# Reading a nanobody interface on an FHA domain protein

The surface covered by this nanobody was largely a stretch of β-strands and an adjoining loop, where hydrophobic side chains lay beside charged ones. It belonged to an FHA domain-containing protein from Gammaproteobacteria. Every statement about binding here traces back to a predicted interface: structures and outcomes alike were computed, not measured.

Target sequence: MAEGSLCPILELRCQGKVLGRYSLEPFHSLSIGRDPGNPIVVNDPAISRHHAEIFTLSTQRRDVVIKDLGSTNGTRVRGQRIERQILEIGDVIQLGSHELVLVRS

Starting nanobody (VHH) sequence: EVQLVESGGGLVQPGGSLRLSCAASGSIPSIILSAWYRQAPGKGRELVAGIFKDGIIAYADSVKGRFTISRDNAKNTLYLQMNSLRPEDTAVYYCAFLITYRGTGRQRKYWGQGTLVTVSS

Here is the predicted structure of the unmutated complex.
């Protein structure tokens, strides 16, 4: 069971504005990129067509992982370029001028 | 077409050990996640441990240091070594594979039928 009865979500933000919210389903993934076929589309010239992917093992702590898909400009979490990173509530994924933020729903 | 068969469950005393196996058969496309889940009576199914295609491993906090997930790619077999078992580990244990076709983002989830682990003094 998800702690707190609510699943975490990802908020896509640009310059403080929330552009979208994405629910995380257990044992599922969401890809991120400029390509309109991605579940999470980031319309930003610094972002690869198939940039990164979020894997959700469950909605419990430490069960959400981001993986870079060999992007041109890389994926950064808390200022560090990552290949893969376990995410925690409050983590900010840097995507050019955009951010994806893992928040408590 | 993918079939997953768990084995290795049983009755064990607290402090004991068991090793679960999950054999996959059939034509298996790209596996991106392999995982063990468990479901205790009256509770929801919860993650126990998972392993990504690239080898990253995740464990539920309740099993860290006691359980070890591993995979034999040559045999398409997923393992869970369970040590220092406790009564609260009693559950039906399921293996699961998440697969995708050619990086299209489309996914299929395959689950085994489960193997019962009972930890009782």

Residues are numbered sequentially along each chain, not by an antibody scheme. In the starting model, all three CDR loops and part of the framework met the target, whose F27, F55 and L57 formed a hydrophobic patch with K67 and R84 to one side. Each candidate carried one substitution in the binder and was compared with its parent, the best design up to that point.

## L98T

The predicted verdict on L98T was a severely impaired binder. In the parent, this CDR3 leucine lay against the target's F27 and H28, but the candidate could not be placed reliably. Threonine is shorter and carries a hydroxyl, so it probably covered those rings poorly. The starting design remained the parent.

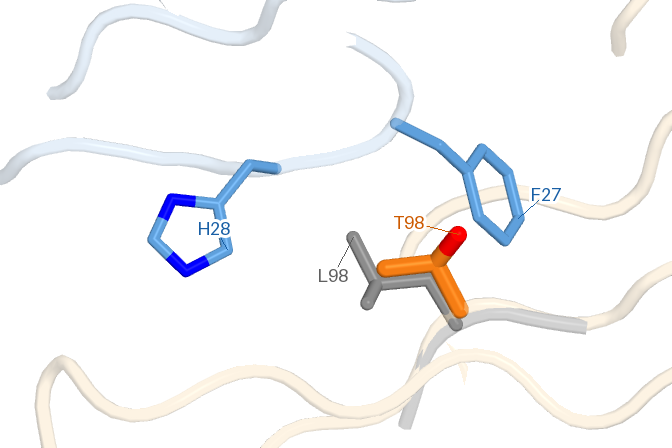
L98T laid onto the parent's pose beside target F27 and H28, with the old side chain in gray, the new one in orange and target residues in blue. Only one of the repeated predictions is pictured each time, with dashes for its possible hydrogen bonds; the description keeps to bonds found in a majority of the models.

## L98I

Of the parent and the L98I candidate, the better predicted binder was the parent, by a wide margin. No dependable complex emerged, although isoleucine matches leucine in size and hydrophobicity. Like threonine, it branches next to the backbone, which suggested that meeting the target's F27 and H28 depended on leucine's shape.

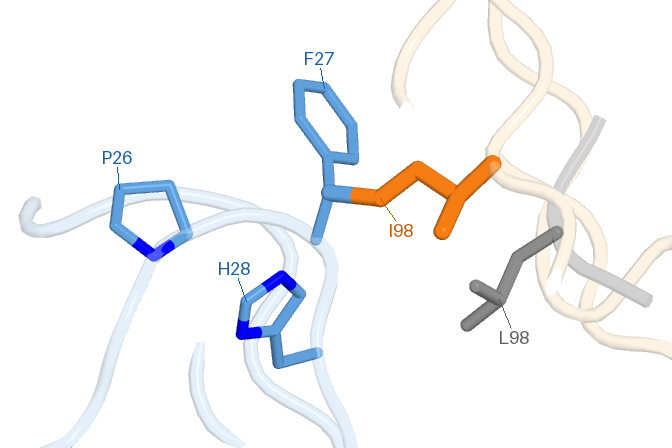
L98I with target P26, F27 and H28.

## K109Y

K109Y behaved in the prediction as a badly compromised binder. The CDR3 lysine had rested against target F27 and donated a hydrogen bond to the backbone of P26. With tyrosine, the binding position became uncertain. A rigid ring presumably could not imitate a flexible chain that both lies along an aromatic residue and reaches a backbone carbonyl.

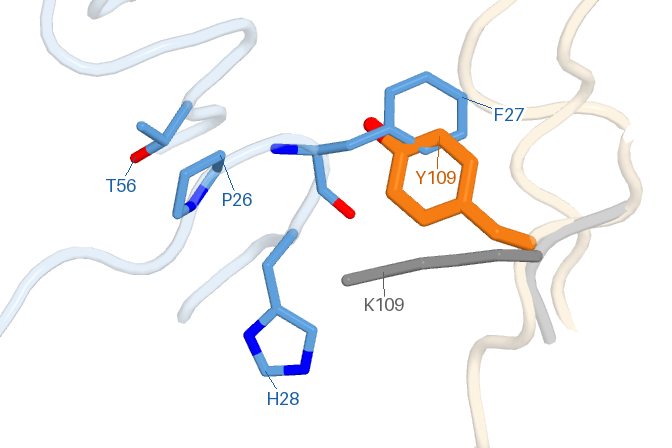
K109Y laid onto the parent's pose, with target P26, F27, H28 and T56.

## L33H

Modelled with the target, L33H appeared to be a much weaker binder. The CDR1 leucine had touched the target's F27, F55 and L57, placing it in the middle of the hydrophobic patch. The candidate had no trustworthy pose. Histidine's flat, polar ring was probably a poor fit in both shape and chemistry.

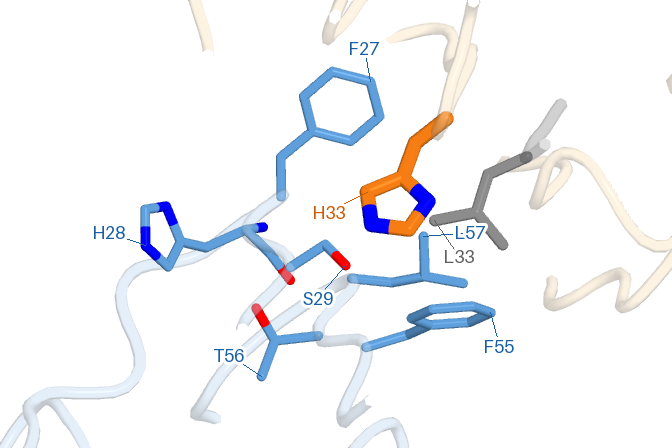
L33H among target F27, H28, S29, F55, T56 and L57.

## A35D

Swapping in A35D left a far weaker predicted binder. The CDR1 alanine had only grazed target F27, and the aspartate version found no convincing placement. Burying a carboxylate beside a phenyl ring strips away its water without supplying a partner, a likely cost even at a position that had made little contact.

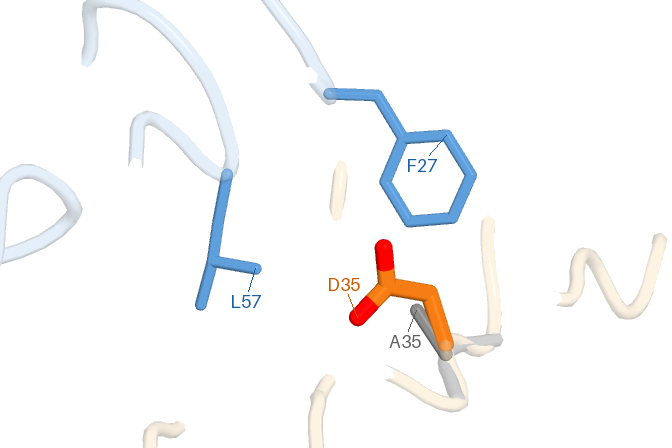
A35D laid onto the parent's pose, near target F27 and L57.

## A96L

For A96L, the computed verdict was a strongly impaired binder. The alanine at the base of CDR3 already touched target F27, and with leucine the complex could not be modelled with confidence. A methyl group may have been all that this space could hold.

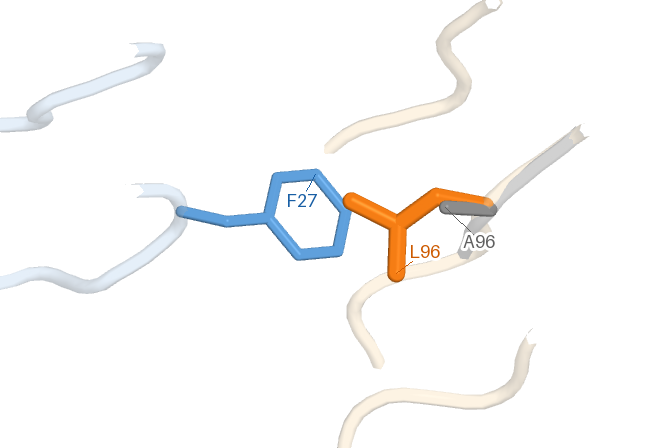
A96L laid onto the parent's pose, next to target F27.

## L33F

Between L33F and its parent, the prediction heavily favored the parent. Leucine's contacts with target F27, F55 and L57 gave way to an unreliable pose. Phenylalanine is nonpolar, so polarity could not explain this result. Taken with histidine, it suggested that a ring fitted badly here.

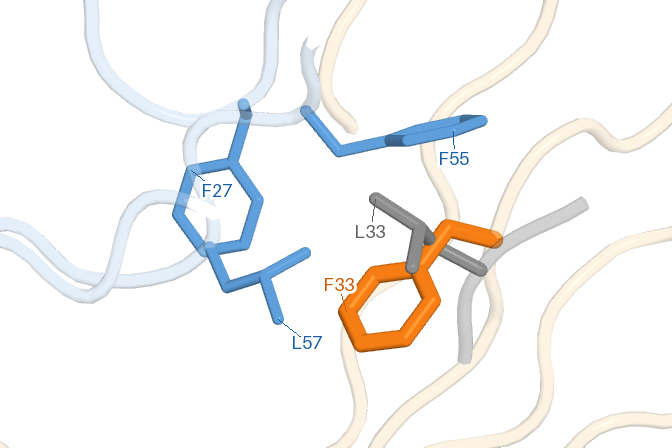
L33F with target F27, F55 and L57.

## L33W

L33W was predicted to be a severely compromised binder. Tryptophan put a still larger ring where leucine had nestled among the target's F27, F55 and L57, and again no arrangement was dependable. All three replacements pointed to a snug site suited to an aliphatic side chain. The starting design was still the parent.

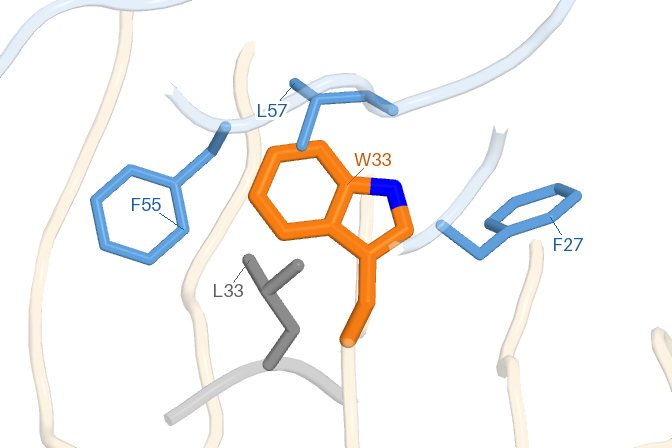
L33W with target F27, F55 and L57.

## A58K

In the modelled complex, A58K appeared to be a stronger binder. The CDR2 alanine had scarcely reached target L57. Lysine lay along that leucine, hydrogen-bonded to the backbone of target R62 and formed a salt bridge with target D63. Elsewhere, the binder's framework W111 gained contact with target F27.

Lysine's two-part chemistry probably suited this loop: its hydrocarbon stem could cover a nonpolar residue while its charged tip reached polar partners beyond. A58K was carried forward as the new parent.

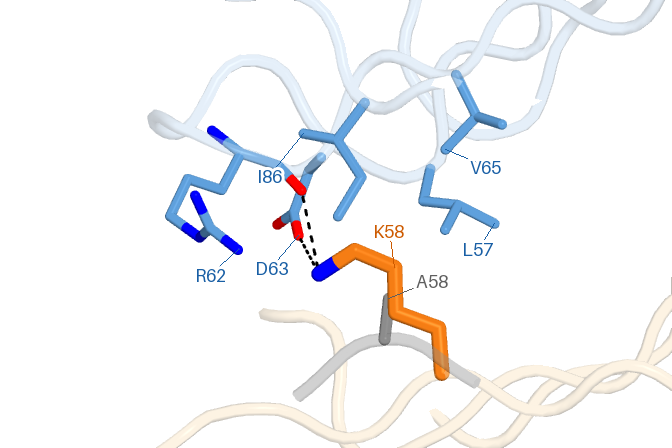
A58K with target L57, R62, D63, V65 and I86.

## K109R

With K109R swapped in, the binder was predicted to be much weaker. In the new parent, K109 formed a salt bridge with target E25, hydrogen-bonded to the P26 backbone and lay against F27 and H28. Arginine kept the charge, yet yielded no reliable complex. Its broad, flat tip, like tyrosine's ring, may not have fitted where lysine's compact amine did.

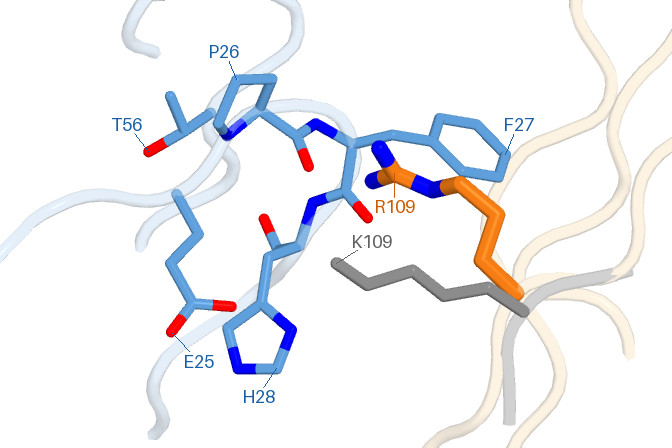
K109R laid onto the parent's pose, with target E25, P26, F27, H28 and T56.

## I56V

The prediction for I56V was a greatly impaired binder. The CDR2 isoleucine had leaned on target R84, whereas the valine candidate could not be positioned with any certainty. Arginine offers nonpolar surface along its stem, and a shorter side chain may have fallen short of it. Even so, one missing carbon hardly explained so large a change.

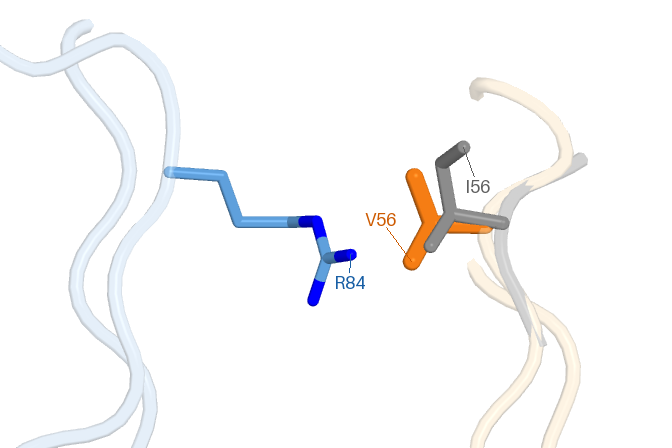
I56V laid onto the parent's pose, beside target R84.

## L98E

Of the parent and L98E, the parent was by far the better predicted binder. Glutamate brought a charge to the spot where leucine had covered target F27 and H28, and the pose became doubtful. With polar, β-branched and charged replacements all faring poorly, the position seemed to need both leucine's hydrophobicity and its outline.

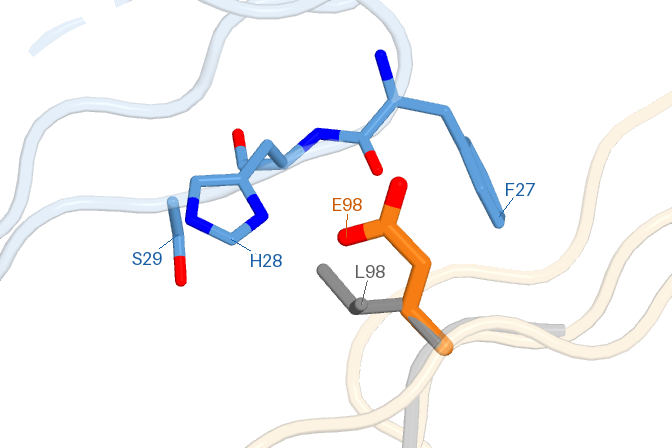
L98E laid onto the parent's pose, with target F27, H28 and S29.

## F52Q

F52Q behaved as a heavily compromised binder in the calculation. The parent's CDR2 phenylalanine contacted target F55 and V65, and glutamine kept only F55. The binder's L33 gained contact with target F55 and its D54 with target K67, but its W111 lost target F27. A polar amide was probably a poor substitute for a ring spanning nonpolar neighbors, and the parent was retained.

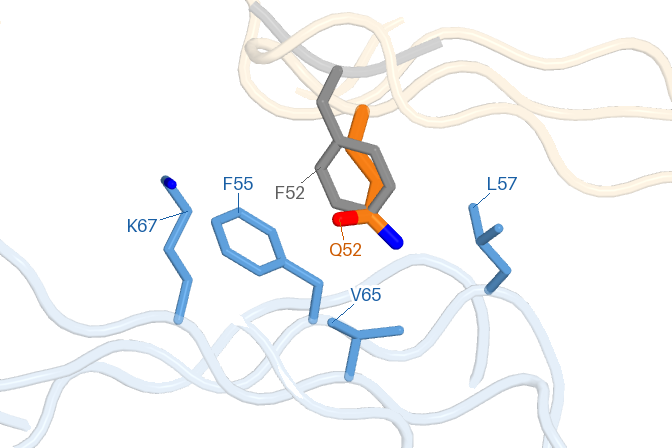
F52Q with target F55, L57, V65 and K67.

## A96L with K58 present

Modelled on the parent that now carried K58, A96L appeared to bind far more weakly. Alanine still touched target F27, and leucine again left the complex without a credible pose. The same result in two backgrounds supported the inference that there was little spare room here.

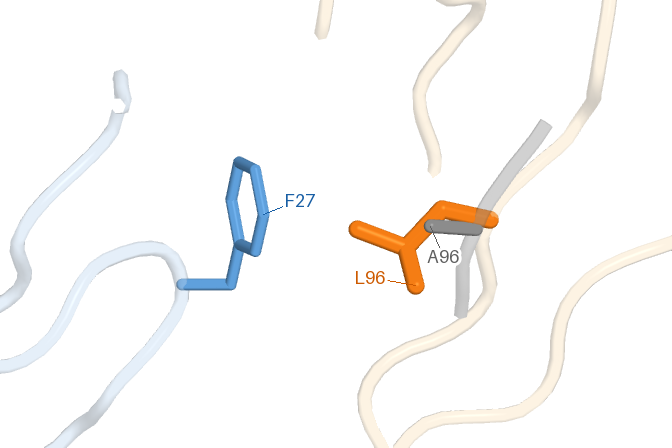
A96L beside target F27.

## D54N

Swapping in D54N produced a much weaker predicted binder. The CDR2 aspartate had formed a salt bridge with target K67, and the asparagine candidate had no well-defined placement. Because the two side chains are nearly the same size, the missing negative charge was the most likely cause.

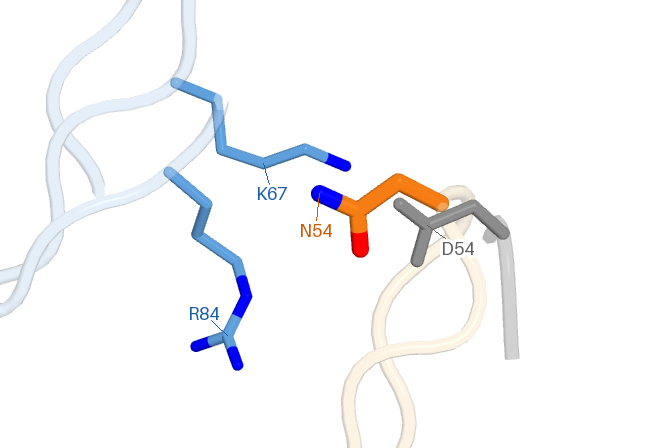
D54N laid onto the parent's pose, near target K67 and R84.

## I56F

The computed verdict on I56F was a greatly improved binder. Isoleucine had contacted only target R84, while phenylalanine kept that contact and extended to target I86. The binder's D54 also gained a salt bridge with R84.

An aromatic face can lie against arginine and an aliphatic neighbor at once, and it may have helped position R84 for the aspartate. Together with the valine result, this suggested that the site rewarded reach and broad nonpolar coverage. I56F joined A58K in the parent.

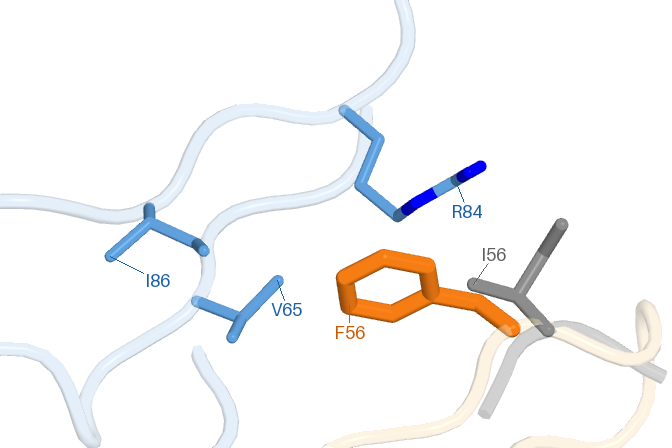
I56F with target V65, R84 and I86.

## A35I

Of the parent and A35I, the better predicted binder was the candidate. Alanine by now rested against target F27, and isoleucine reached both F27 and L57, although the binder's L33 gave up its contact with F27. CDR3 also engaged further: T100 touched target E53, R102 hydrogen-bonded to the backbone of target L69, and the G103 backbone hydrogen-bonded to target H50.

Isoleucine probably filled a nonpolar gap, which would also account for aspartate's poor showing. The local contacts did not explain the changes in CDR3. A35I was carried forward.

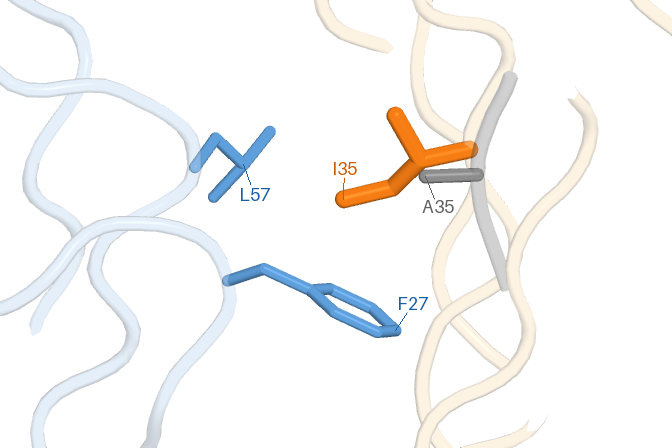
A35I with target F27 and L57.

## F52Y

F52Y behaved as a compromised binder in the prediction. Phenylalanine in this parent touched target F55, L57, V65 and K67. Tyrosine kept F55 and K67 and hydrogen-bonded to target E53, but lost L57 and V65.

The change spread across the interface. The binder's K53 gained a salt bridge with target E53, its L33 regained target F27, and its F56 met target F55. Meanwhile, the binder's I32 lost target F55, and both its F56 and K58 lost target I86. As with glutamine, a polar group here came with the loss of V65, and the new polar bonds apparently did not repay the lost nonpolar contact. The parent was kept.

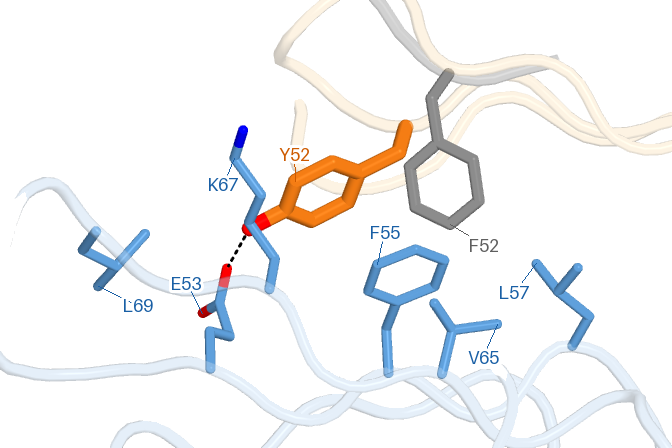
F52Y with target E53, F55, L57, V65, K67 and L69.

## The resulting design

The best design overall combined A35I, I56F and A58K. It was predicted to bind far better than the starting nanobody, and its interface was modelled with confidence.

Final sequence: EVQLVESGGGLVQPGGSLRLSCAASGSIPSIILSIWYRQAPGKGRELVAGIFKDGFIKYADSVKGRFTISRDNAKNTLYLQMNSLRPEDTAVYYCAFLITYRGTGRQRKYWGQGTLVTVSS

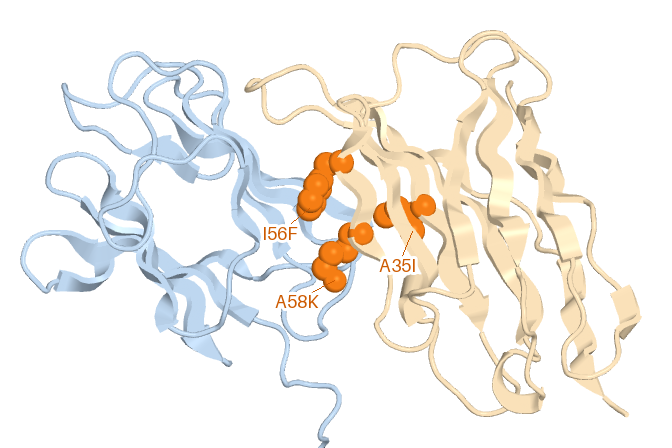
The whole final complex, with the target in pale blue, the binder in pale orange and the side chains that differ from the start as orange spheres.

## What this target wants from a binder

The predictions favored close, well-shaped nonpolar coverage of the target's F27, F55 and L57. On the binder, that meant leucine at 33 and 98, isoleucine at 35, a small alanine at 96 and phenylalanine at 52, the last also reaching target V65. The framework residues Y37, L47 and W111 added to this cover. A second phenylalanine, at binder position 56, extended it to the target's R84 and I86.

Around that core, the predictions favored charges with specific partners. The binder's D54 paired with target K67 and R84, and its K58 reached target D63 and the R62 backbone. Its K109 lay against target F27 and H28 and, in the final model, hydrogen-bonded to H28 and the F27 backbone.

The predictions disfavored negative charge at binder positions 35 and 98, rings at 33, extra bulk at 96, polar groups at 52, a shorter side chain at 56 and loss of the charge at 54. Even the conservative exchanges L98I and K109R were heavily penalized. The predicted gains all came from enlarging side chains that had made little contact, using chemistry that matched the target residues just beyond their reach.